A binder to this site on the Microbacteriaceae IrrE N-terminal-like domain-containing protein faced a mixed chemical problem. Exposed strands carried hydrophobic side chains and backbone groups open to hydrogen bonding, with charged residues close by. A nanobody had to cover the greasy patches without stranding the polar groups.

Target sequence: MGSYEPEAHLDALGVQLVEYPLRASNGLYVDDVRTVLVRPRLKKIHRRSVLAHEAAHAEARHRDVGLLLPKLEHFADLTAARRLIDAELLDDLRKWRHDPAEWCVELAVTPHLLRVYLAAS

Starting nanobody: QVQLQESGGGLVQPGGSLRLSCAASGSSIRGKAMGWYRQAPGKQREPVAISLTETRALYAEPVKGRFTISRDNAQNKVYLQMNSLKPEDTAVYYCWLPGGRFRDLSWGQGTQVTVSS

Predicted complex (target, then binder):
Amino acid sequence: MGSYEPEAHLDALGVQLVEYPLRASNGLYVDDVRTVLVRPRLKKIHRRSVLAHEAAHAEARHRDVGLLLPKLEHFADLTAARRLIDAELLDDLRKWRHDPAEWCVELAVTPHLLRVYLAAS
Amino acid sequence: QVQLQESGGGLVQPGGSLRLSCAASGSSIRGKAMGWYRQAPGKQREPVAISLTETRALYAEPVKGRFTISRDNAQNKVYLQMNSLKPEDTAVYYCWLPGGRFRDLSWGQGTQVTVSS
Repeated sequence: MGSYEPEAHLDALGVQLVEYPLRASNGLYVDDVRTVLVRPRLKKIHRRSVLAHEAAHAEARHRDVGLLLPKLEHFADLTAARRLIDAELLDDLRKWRHDPAEWCVELAVTPHLLRVYLAAS
Repeated sequence: QVQLQESGGGLVQPGGSLRLSCAASGSSIRGKAMGWYRQAPGKQREPVAISLTETRALYAEPVKGRFTISRDNAQNKVYLQMNSLKPEDTAVYYCWLPGGRFRDLSWGQGTQVTVSS
């Protein structure tokens, strides 16, 4: 399975990426202007996970309506987790390593997305 | 090729107001995020405000409540109304909108705002 690259995906979708110091979140997709805003200076793993989440919104053409966020946020998290997490590597890690924090580093994902992935498995 | 021209800067006393204007030509601003950055001497360029839709905008914390961004898609312009100006608002103000390439922004030449007694 080839590596998923969120910025390349956004580029292919024709979605612009702008760094902006958001207060309420680390990322925001706005469909009306086909733009992802991302908080500057996020750590590499965190930025990767945030952008994969926003790319899922962009691909689905989700409009930010506020009150419908939980279902759409779960969809974006799960889609991102499935694209970012190498299932075979995770299977190996579960057999030979007992500390889930080590799994996040090896998988290059946030603990939140790993939890979403495992809960859906 | 989009070209952006800012205007409306000047010298104003603390507590005063200015209205900046940014005229775009060569491309429509409809359907694009656009906004204002500023750069004070010796500092990095920092965001001020972004217009996302006709009714939705984001503001940097130092200017929230004092500045208002608006857009006129028909005239291809964006505005920044700056009230209750403070000396720390002194900077060159640049408008921007996305260029044609991913993560590329087009910038104007800037307009100087000086807030001084």

All structures and outcomes here were computed, and none was tested by experiment. Numbering is sequential along each chain, with no antibody scheme, and residues belong to the binder unless assigned to the target.

## Mutant 1

The swaps p.Leu52Tyr, p.Arg56Tyr, p.Pro98Thr and p.Leu105Ile gave far lower predicted affinity than the start, which remained the running best. Leu52 had rested on target Val30, Arg56 had paired with target Asp64, and Pro98 had met target Gln16. No reliable binding geometry emerged to show which change mattered.

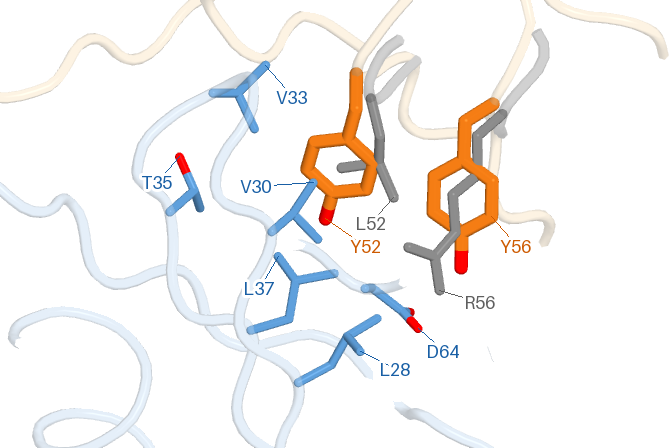
The swaps p.Leu52Tyr and p.Arg56Tyr are laid onto the earlier pose near target Val30 and Asp64, with old side chains gray, new ones orange and target residues blue. Here and below, any dashes link polar atoms that lie close in one sampled model; some don't hold up in repeat predictions, and the text doesn't count them.

## Mutant 2

With p.Arg56Leu and p.Pro98Gln, the nanobody was predicted to bind far worse than the start. Its placement was uncertain, but leucine could not keep the salt bridge to target Asp64, and removing proline may have loosened CDR3 beside target Gln16.

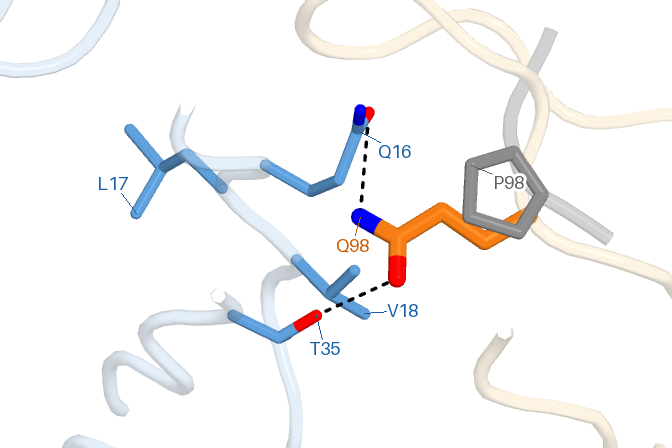
The swap p.Pro98Gln is shown with target Gln16, Leu17 and Val18.

## Mutant 3

Combining p.Leu52Phe and p.Asp104Ser raised predicted affinity, and both swaps entered the running best. Where leucine had contacted target Val30, the larger ring also reached target Val33 and Leu37. Asp104 had grazed target Gln16, whereas Ser104 made a backbone hydrogen bond to it. Arg56 also gained a salt bridge to target Asp32. Fuller hydrophobic coverage plausibly helped, though neither swap was tested alone.

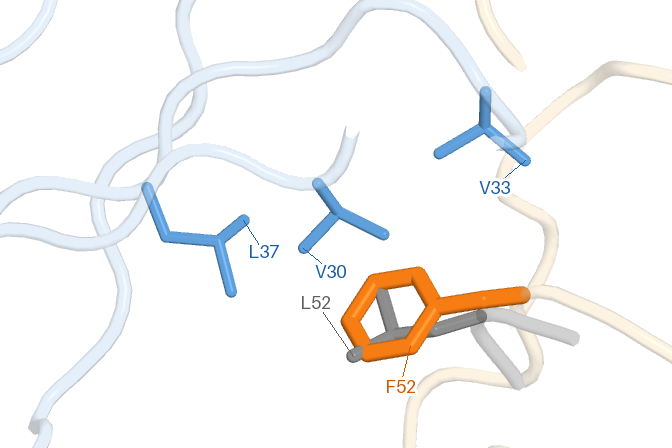
The swap p.Leu52Phe is shown with target Val30, Val33 and Leu37.

## Mutant 4

Predicted affinity fell far below the running best with p.Gly31Ala, p.Ala33Ser, p.Tyr59Glu and p.Gly99Pro. Ala33 had lain against target Val33, and Tyr59 had made a backbone hydrogen bond to target Tyr20. New contacts could not be assigned; replacing two glycines may have strained the loops.

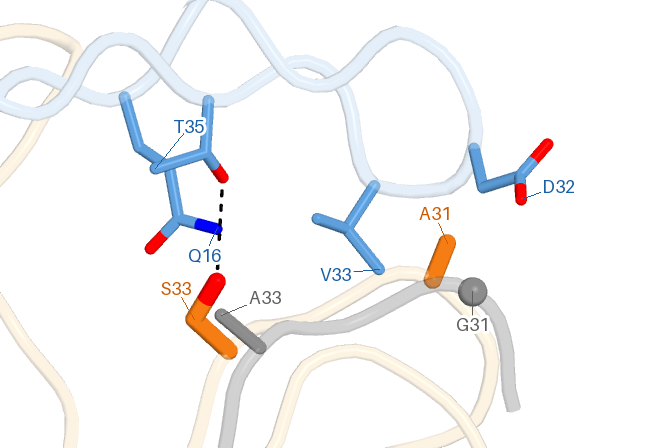
The swaps p.Ala33Ser and p.Gly31Ala appear beside target Asp32, Val33 and Thr35.

## Mutant 5

The mutant carrying p.Gly31Ile, p.Ala33Tyr, p.Arg56Lys and p.Leu58Phe was predicted to bind far worse. It lacked a dependable pose, but added bulk might have crowded CDR1 against target Val33, or position 58 against target Tyr20.

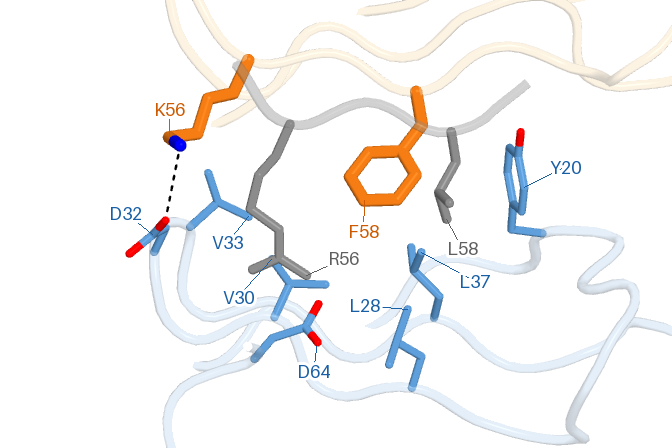
The swaps p.Leu58Phe and p.Arg56Lys appear with target Tyr20, Asp32 and Asp64.

## Mutant 6

Together, p.Gly31Lys, p.Ala33Phe, p.Phe52Met and p.Arg56Tyr sharply lowered predicted affinity. They removed the ring covering target Val30, Val33 and Leu37 and the charge paired with target Asp32, while enlarging two CDR1 side chains. With the complex unresolved, any of these could have contributed.

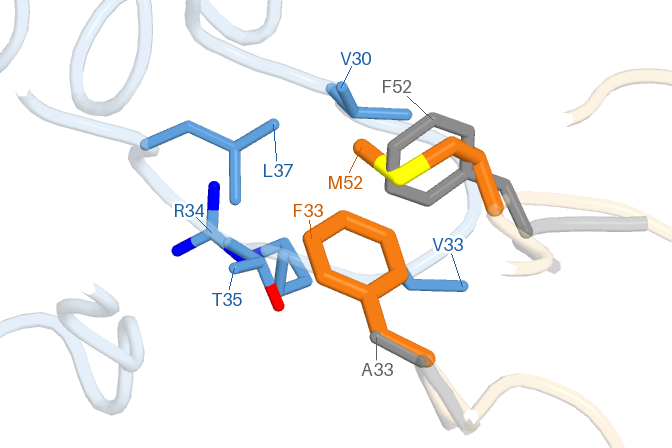
The swaps p.Phe52Met and p.Ala33Phe are overlaid on the earlier pose near target Val30, Val33 and Leu37.

## Mutant 7

The pair p.Lys32Asp and p.Arg103Gln left predicted affinity far lower. Lys32 had only brushed target Val33, but Arg103 had formed salt bridges with target Glu7 and Glu19. Losing those bridges was a likely cause, although no trustworthy structure supported the inference.

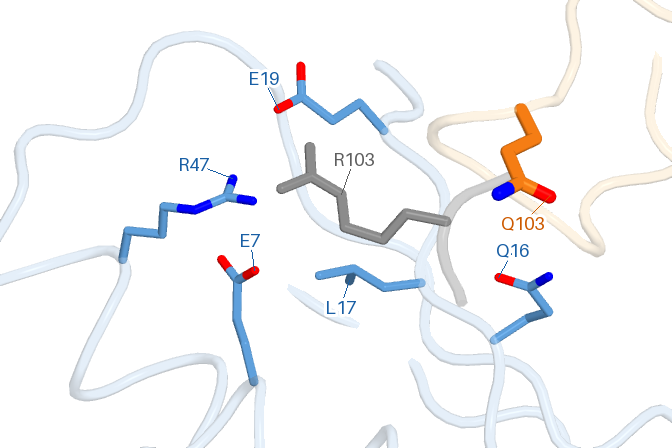
The swap p.Arg103Gln is overlaid on the earlier pose near target Glu7, Glu19 and Arg47.

## Mutant 8

Introducing p.Leu58Tyr and p.Arg103Glu made predicted binding far worse. The mutant could not be placed reliably. A negative charge between target Glu7 and Glu19 would probably be repelled, though the change beside target Tyr20 may also have hurt.

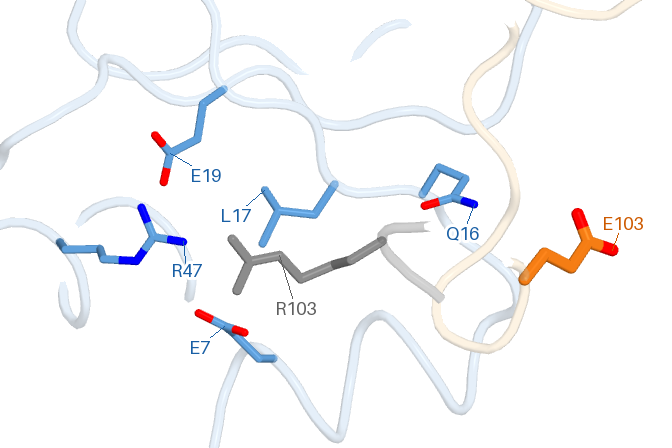
The swap p.Arg103Glu is laid onto the earlier pose beside target Glu7 and Glu19.

## Mutant 9

With p.Phe52Leu, p.Leu58Gln, p.Arg101Gly and p.Phe102Leu, predicted affinity dropped steeply. Phe102 had nestled among target Glu7, Leu10, Asp11, Val15 and Leu17, between helix and strand. The new geometry was uncertain, but reduced hydrophobic surface there and in CDR2 offered a plausible explanation.

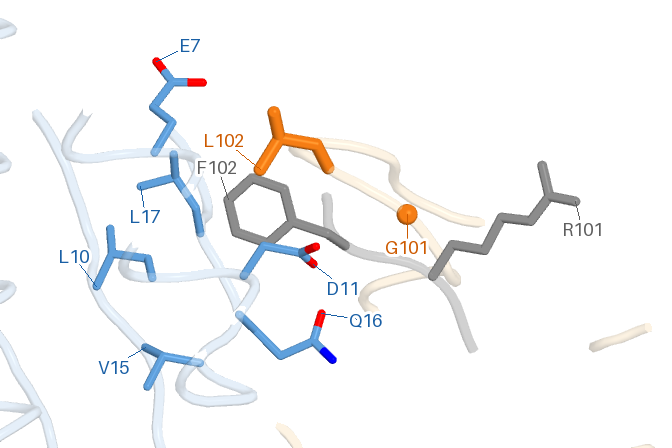
The swaps p.Phe102Leu and p.Arg101Gly appear with target Leu10, Gln16 and Leu17.

## Mutant 10

The set p.Arg56Trp, p.Pro98Val, p.Arg103Ser and p.Leu105Lys yielded a nanobody predicted to bind far worse. In a shifted pose, Trp56 lay against target Val30 and Val33, and Val98 still met target Gln16. Ser103 and Lys105 made no lasting contact, and Ile50 left target Tyr20 and Leu37. The new contacts apparently could not offset these losses, which included both Arg103 salt bridges.

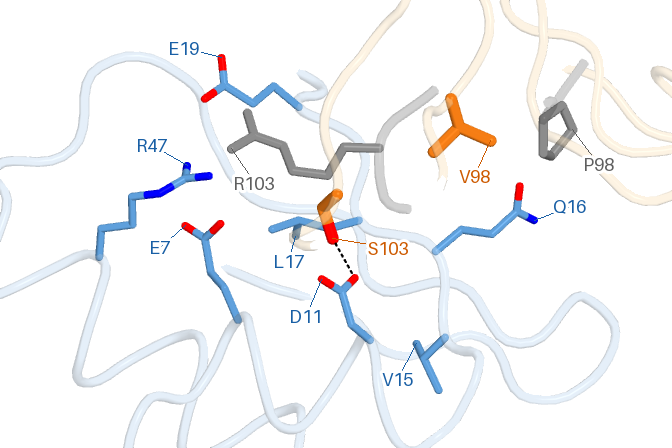
The swaps p.Arg103Ser and p.Pro98Val are shown with target Glu7, Gln16 and Glu19.

## Mutant 11

Predicted affinity was far lower after p.Gly31Phe, p.Lys32Thr, p.Arg101Leu and p.Arg103Lys. Positions 31 and 32 stayed peripheral, while position 101 traded a backbone hydrogen bond to target Gln16 for packing against target Glu7 and Leu17. Lys103 held no stable contact despite its positive charge, suggesting that arginine's reach and branched guanidinium group mattered.

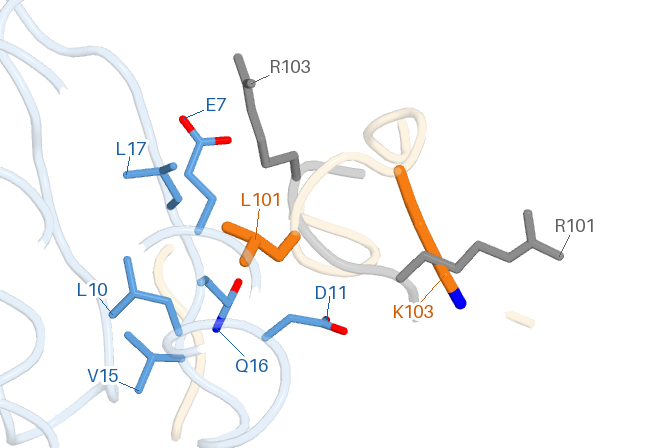
The swaps p.Arg103Lys and p.Arg101Leu appear near target Glu7, Gln16 and Leu17, with the old binder laid onto the new pose.

## Mutant 12

The swaps p.Lys32Leu, p.Arg56Tyr, p.Arg101Asp and p.Phe102Asn greatly reduced predicted affinity. No credible pose remained. Asparagine probably filled the hydrophobic space by target Leu10 and Leu17 poorly, and losing three positive charges may have been costly near the target's acidic residues.

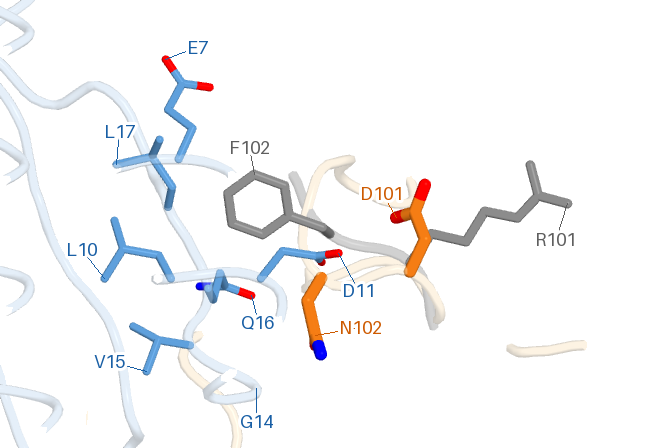
The swaps p.Phe102Asn and p.Arg101Asp are shown with target Leu10, Asp11 and Leu17.

## Mutant 13

With p.Ala33Val, p.Phe52Ile, p.Tyr59Pro and p.Ser104Glu, the nanobody was predicted to bind better and became the running best. Binder Val33 kept its contact with target Val33 and added target Thr35. Ile52 retained target Val30 and Leu37 but released target Val33. Leu58 gained packing against target Leu22, as did Trp96 against target Val18.

Several polar contacts disappeared: the backbone hydrogen bonds from positions 59 and 104, the bond from Tyr37 to the backbone of target Glu19, and the Arg56 bridge to target Asp32. Better packing may have outweighed them, but no single swap could be credited.

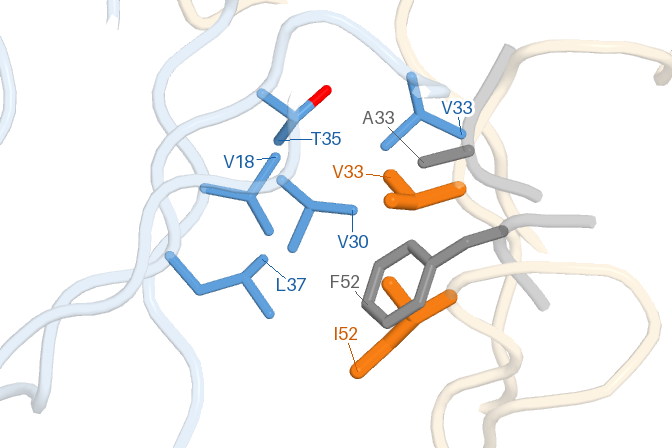
The swaps p.Phe52Ile and p.Ala33Val appear with target Val30, Val33, Thr35 and Leu37.

## Mutant 14

Against the new running best, p.Leu58Ile, p.Arg101Asn, p.Phe102Ser and p.Leu105Gly lowered predicted affinity. Ile58 held target Tyr20 but lost target Leu22 and Arg23. Ser102 and Gly105 had no steady partner, and positions 101 and 103 lost their backbone hydrogen bonds to target Gln16. Thinner contact in both loops probably accounted for the decline.

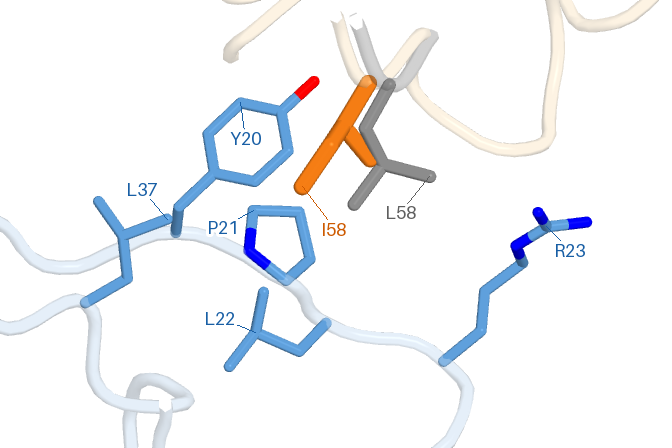
The swap p.Leu58Ile is shown with target Tyr20, Leu22 and Arg23.

## Mutant 15

The pair p.Thr53His and p.Pro59Ile gave far lower predicted affinity. His53 met target Asp32 more closely than threonine had, and position 59 still skimmed target Tyr20. Elsewhere, Ile52 lost target Leu37, Leu58 lost target Leu22, and Arg101 lost its bond to target Gln16. These changes did not clearly explain so large a drop.

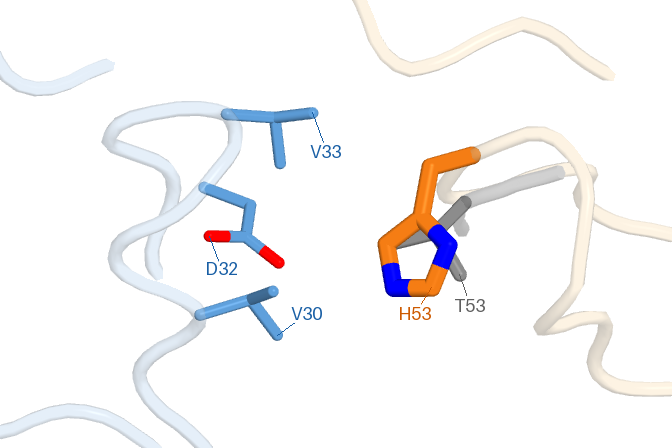
The swap p.Thr53His appears beside target Val30, Asp32 and Val33.

## Mutant 16

A mutant with p.Ile52Leu and p.Leu105Ser was predicted to bind worse. Leu52 kept target Leu37 but lost target Val30, and Ser105 gave up a glancing contact with target Val18. Other contacts rearranged, with Leu58 leaving target Leu22. Isoleucine's branching may have fitted better, though its effect was not isolated.

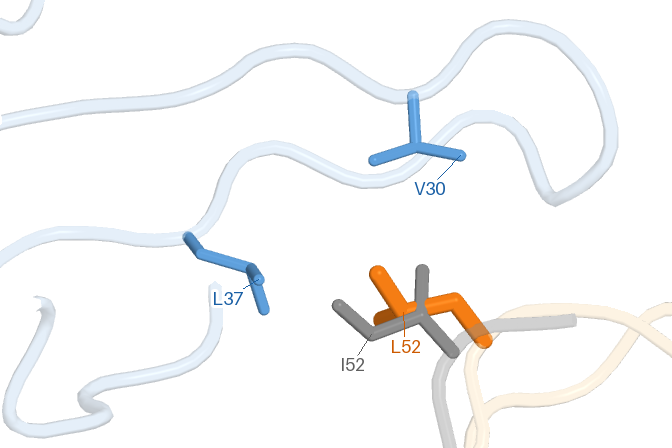
The swap p.Ile52Leu is shown with target Val30 and Leu37.

## Mutant 17

Predicted binding was far worse with p.Pro98Lys and p.Phe102Tyr. The new contacts could not be read with confidence. Lysine may have reshaped the loop at target Gln16, or the added hydroxyl may have fitted poorly where Phe102 had met target Leu10 and Leu17.

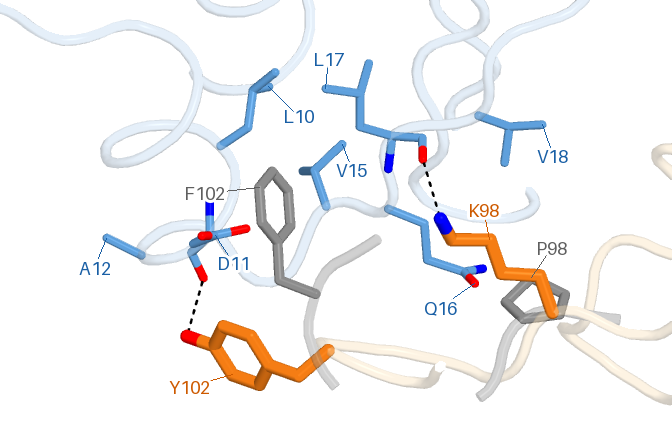
The swaps p.Phe102Tyr and p.Pro98Lys appear with target Leu10, Asp11, Gln16 and Leu17.

## Mutant 18

Combining p.Ile50Thr, p.Pro59Ala, p.Arg101Ser and p.Arg103His cut predicted affinity sharply. No convincing complex emerged. Threonine offered less hydrophobic surface to target Tyr20 and Leu37, and the shorter, mostly neutral histidine was unlikely to bridge target Glu7 and Glu19.

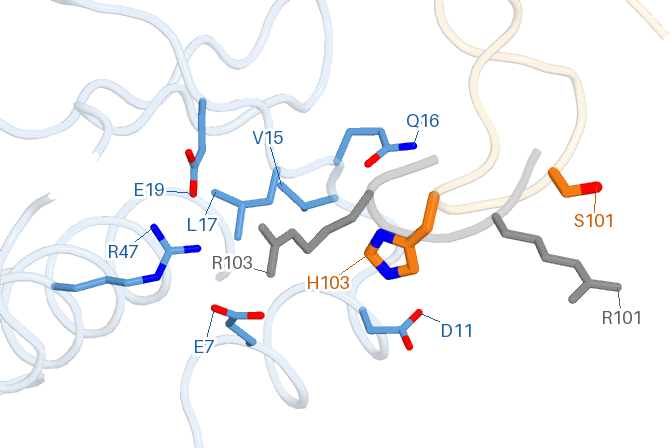
The swaps p.Arg103His and p.Arg101Ser are overlaid on the earlier pose near target Glu7, Gln16 and Glu19.

## Mutant 19

After p.Ile50Pro and p.Leu58Ala, predicted affinity was far below the running best. Both original side chains had pressed against target Tyr20. The mutant's orientation was uncertain, but alanine probably left a gap, and proline may have distorted the binder's strand.

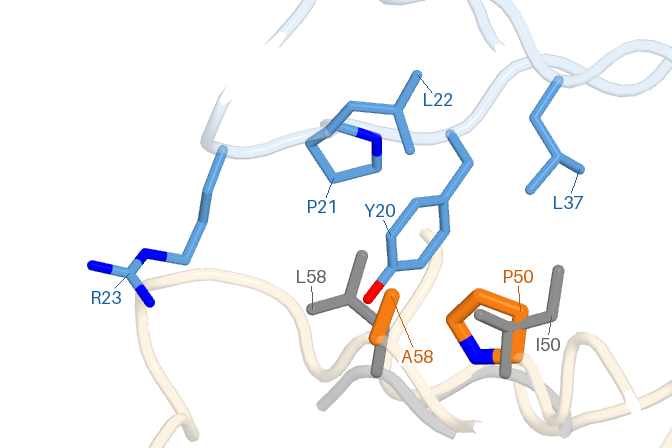
The swaps p.Leu58Ala and p.Ile50Pro are shown with target Tyr20, Leu22 and Leu37.

## What the predictions favored

Mutant 13 was the best design overall, with a confidently modelled interface and higher predicted affinity than the start. Its net changes were p.Ala33Val, p.Leu52Ile, p.Tyr59Pro and p.Asp104Glu.

Final sequence: QVQLQESGGGLVQPGGSLRLSCAASGSSIRGKVMGWYRQAPGKQREPVAISITETRALPAEPVKGRFTISRDNAQNKVYLQMNSLKPEDTAVYYCWLPGGRFRELSWGQGTQVTVSS

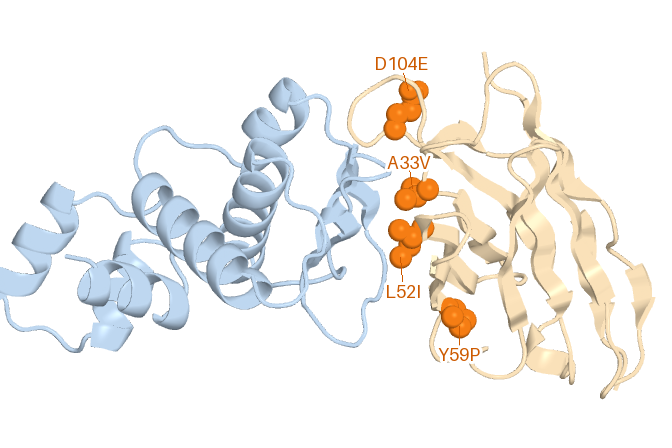
The final complex is shown with the target pale blue, the binder pale orange and side chains that differ from the start as orange spheres.

In CDR3, the predictions favored phenylalanine at 102, against target Leu10 and Leu17, and arginine at 103, bridging target Glu7 and Glu19 despite the nearby target Arg47. Pro98 and backbone hydrogen bonds from positions 101 and 103 engaged target Gln16, while Trp96 covered target Val18.

Across the target's strands, they favored branched hydrophobic side chains: Val33 on target Val33 and Thr35, Ile50 on target Tyr20 and Leu37, Ile52 on target Val30 and Leu37, and Leu58 on target Tyr20, Leu22 and Arg23. Phenylalanine also suited position 52. Charge pairs completed the interface, Arg56 with target Asp64 and Glu61 with target Arg23.

Positions 59 and 104 could accept markedly different side chains. By contrast, predicted affinity fell in every mutant that replaced Ile50, Arg56, Leu58, Pro98, Arg101, Phe102 or Arg103, or put an aromatic ring at binder position 33. Those were the main changes to avoid, although swaps always came in groups, so each position's role remained an inference.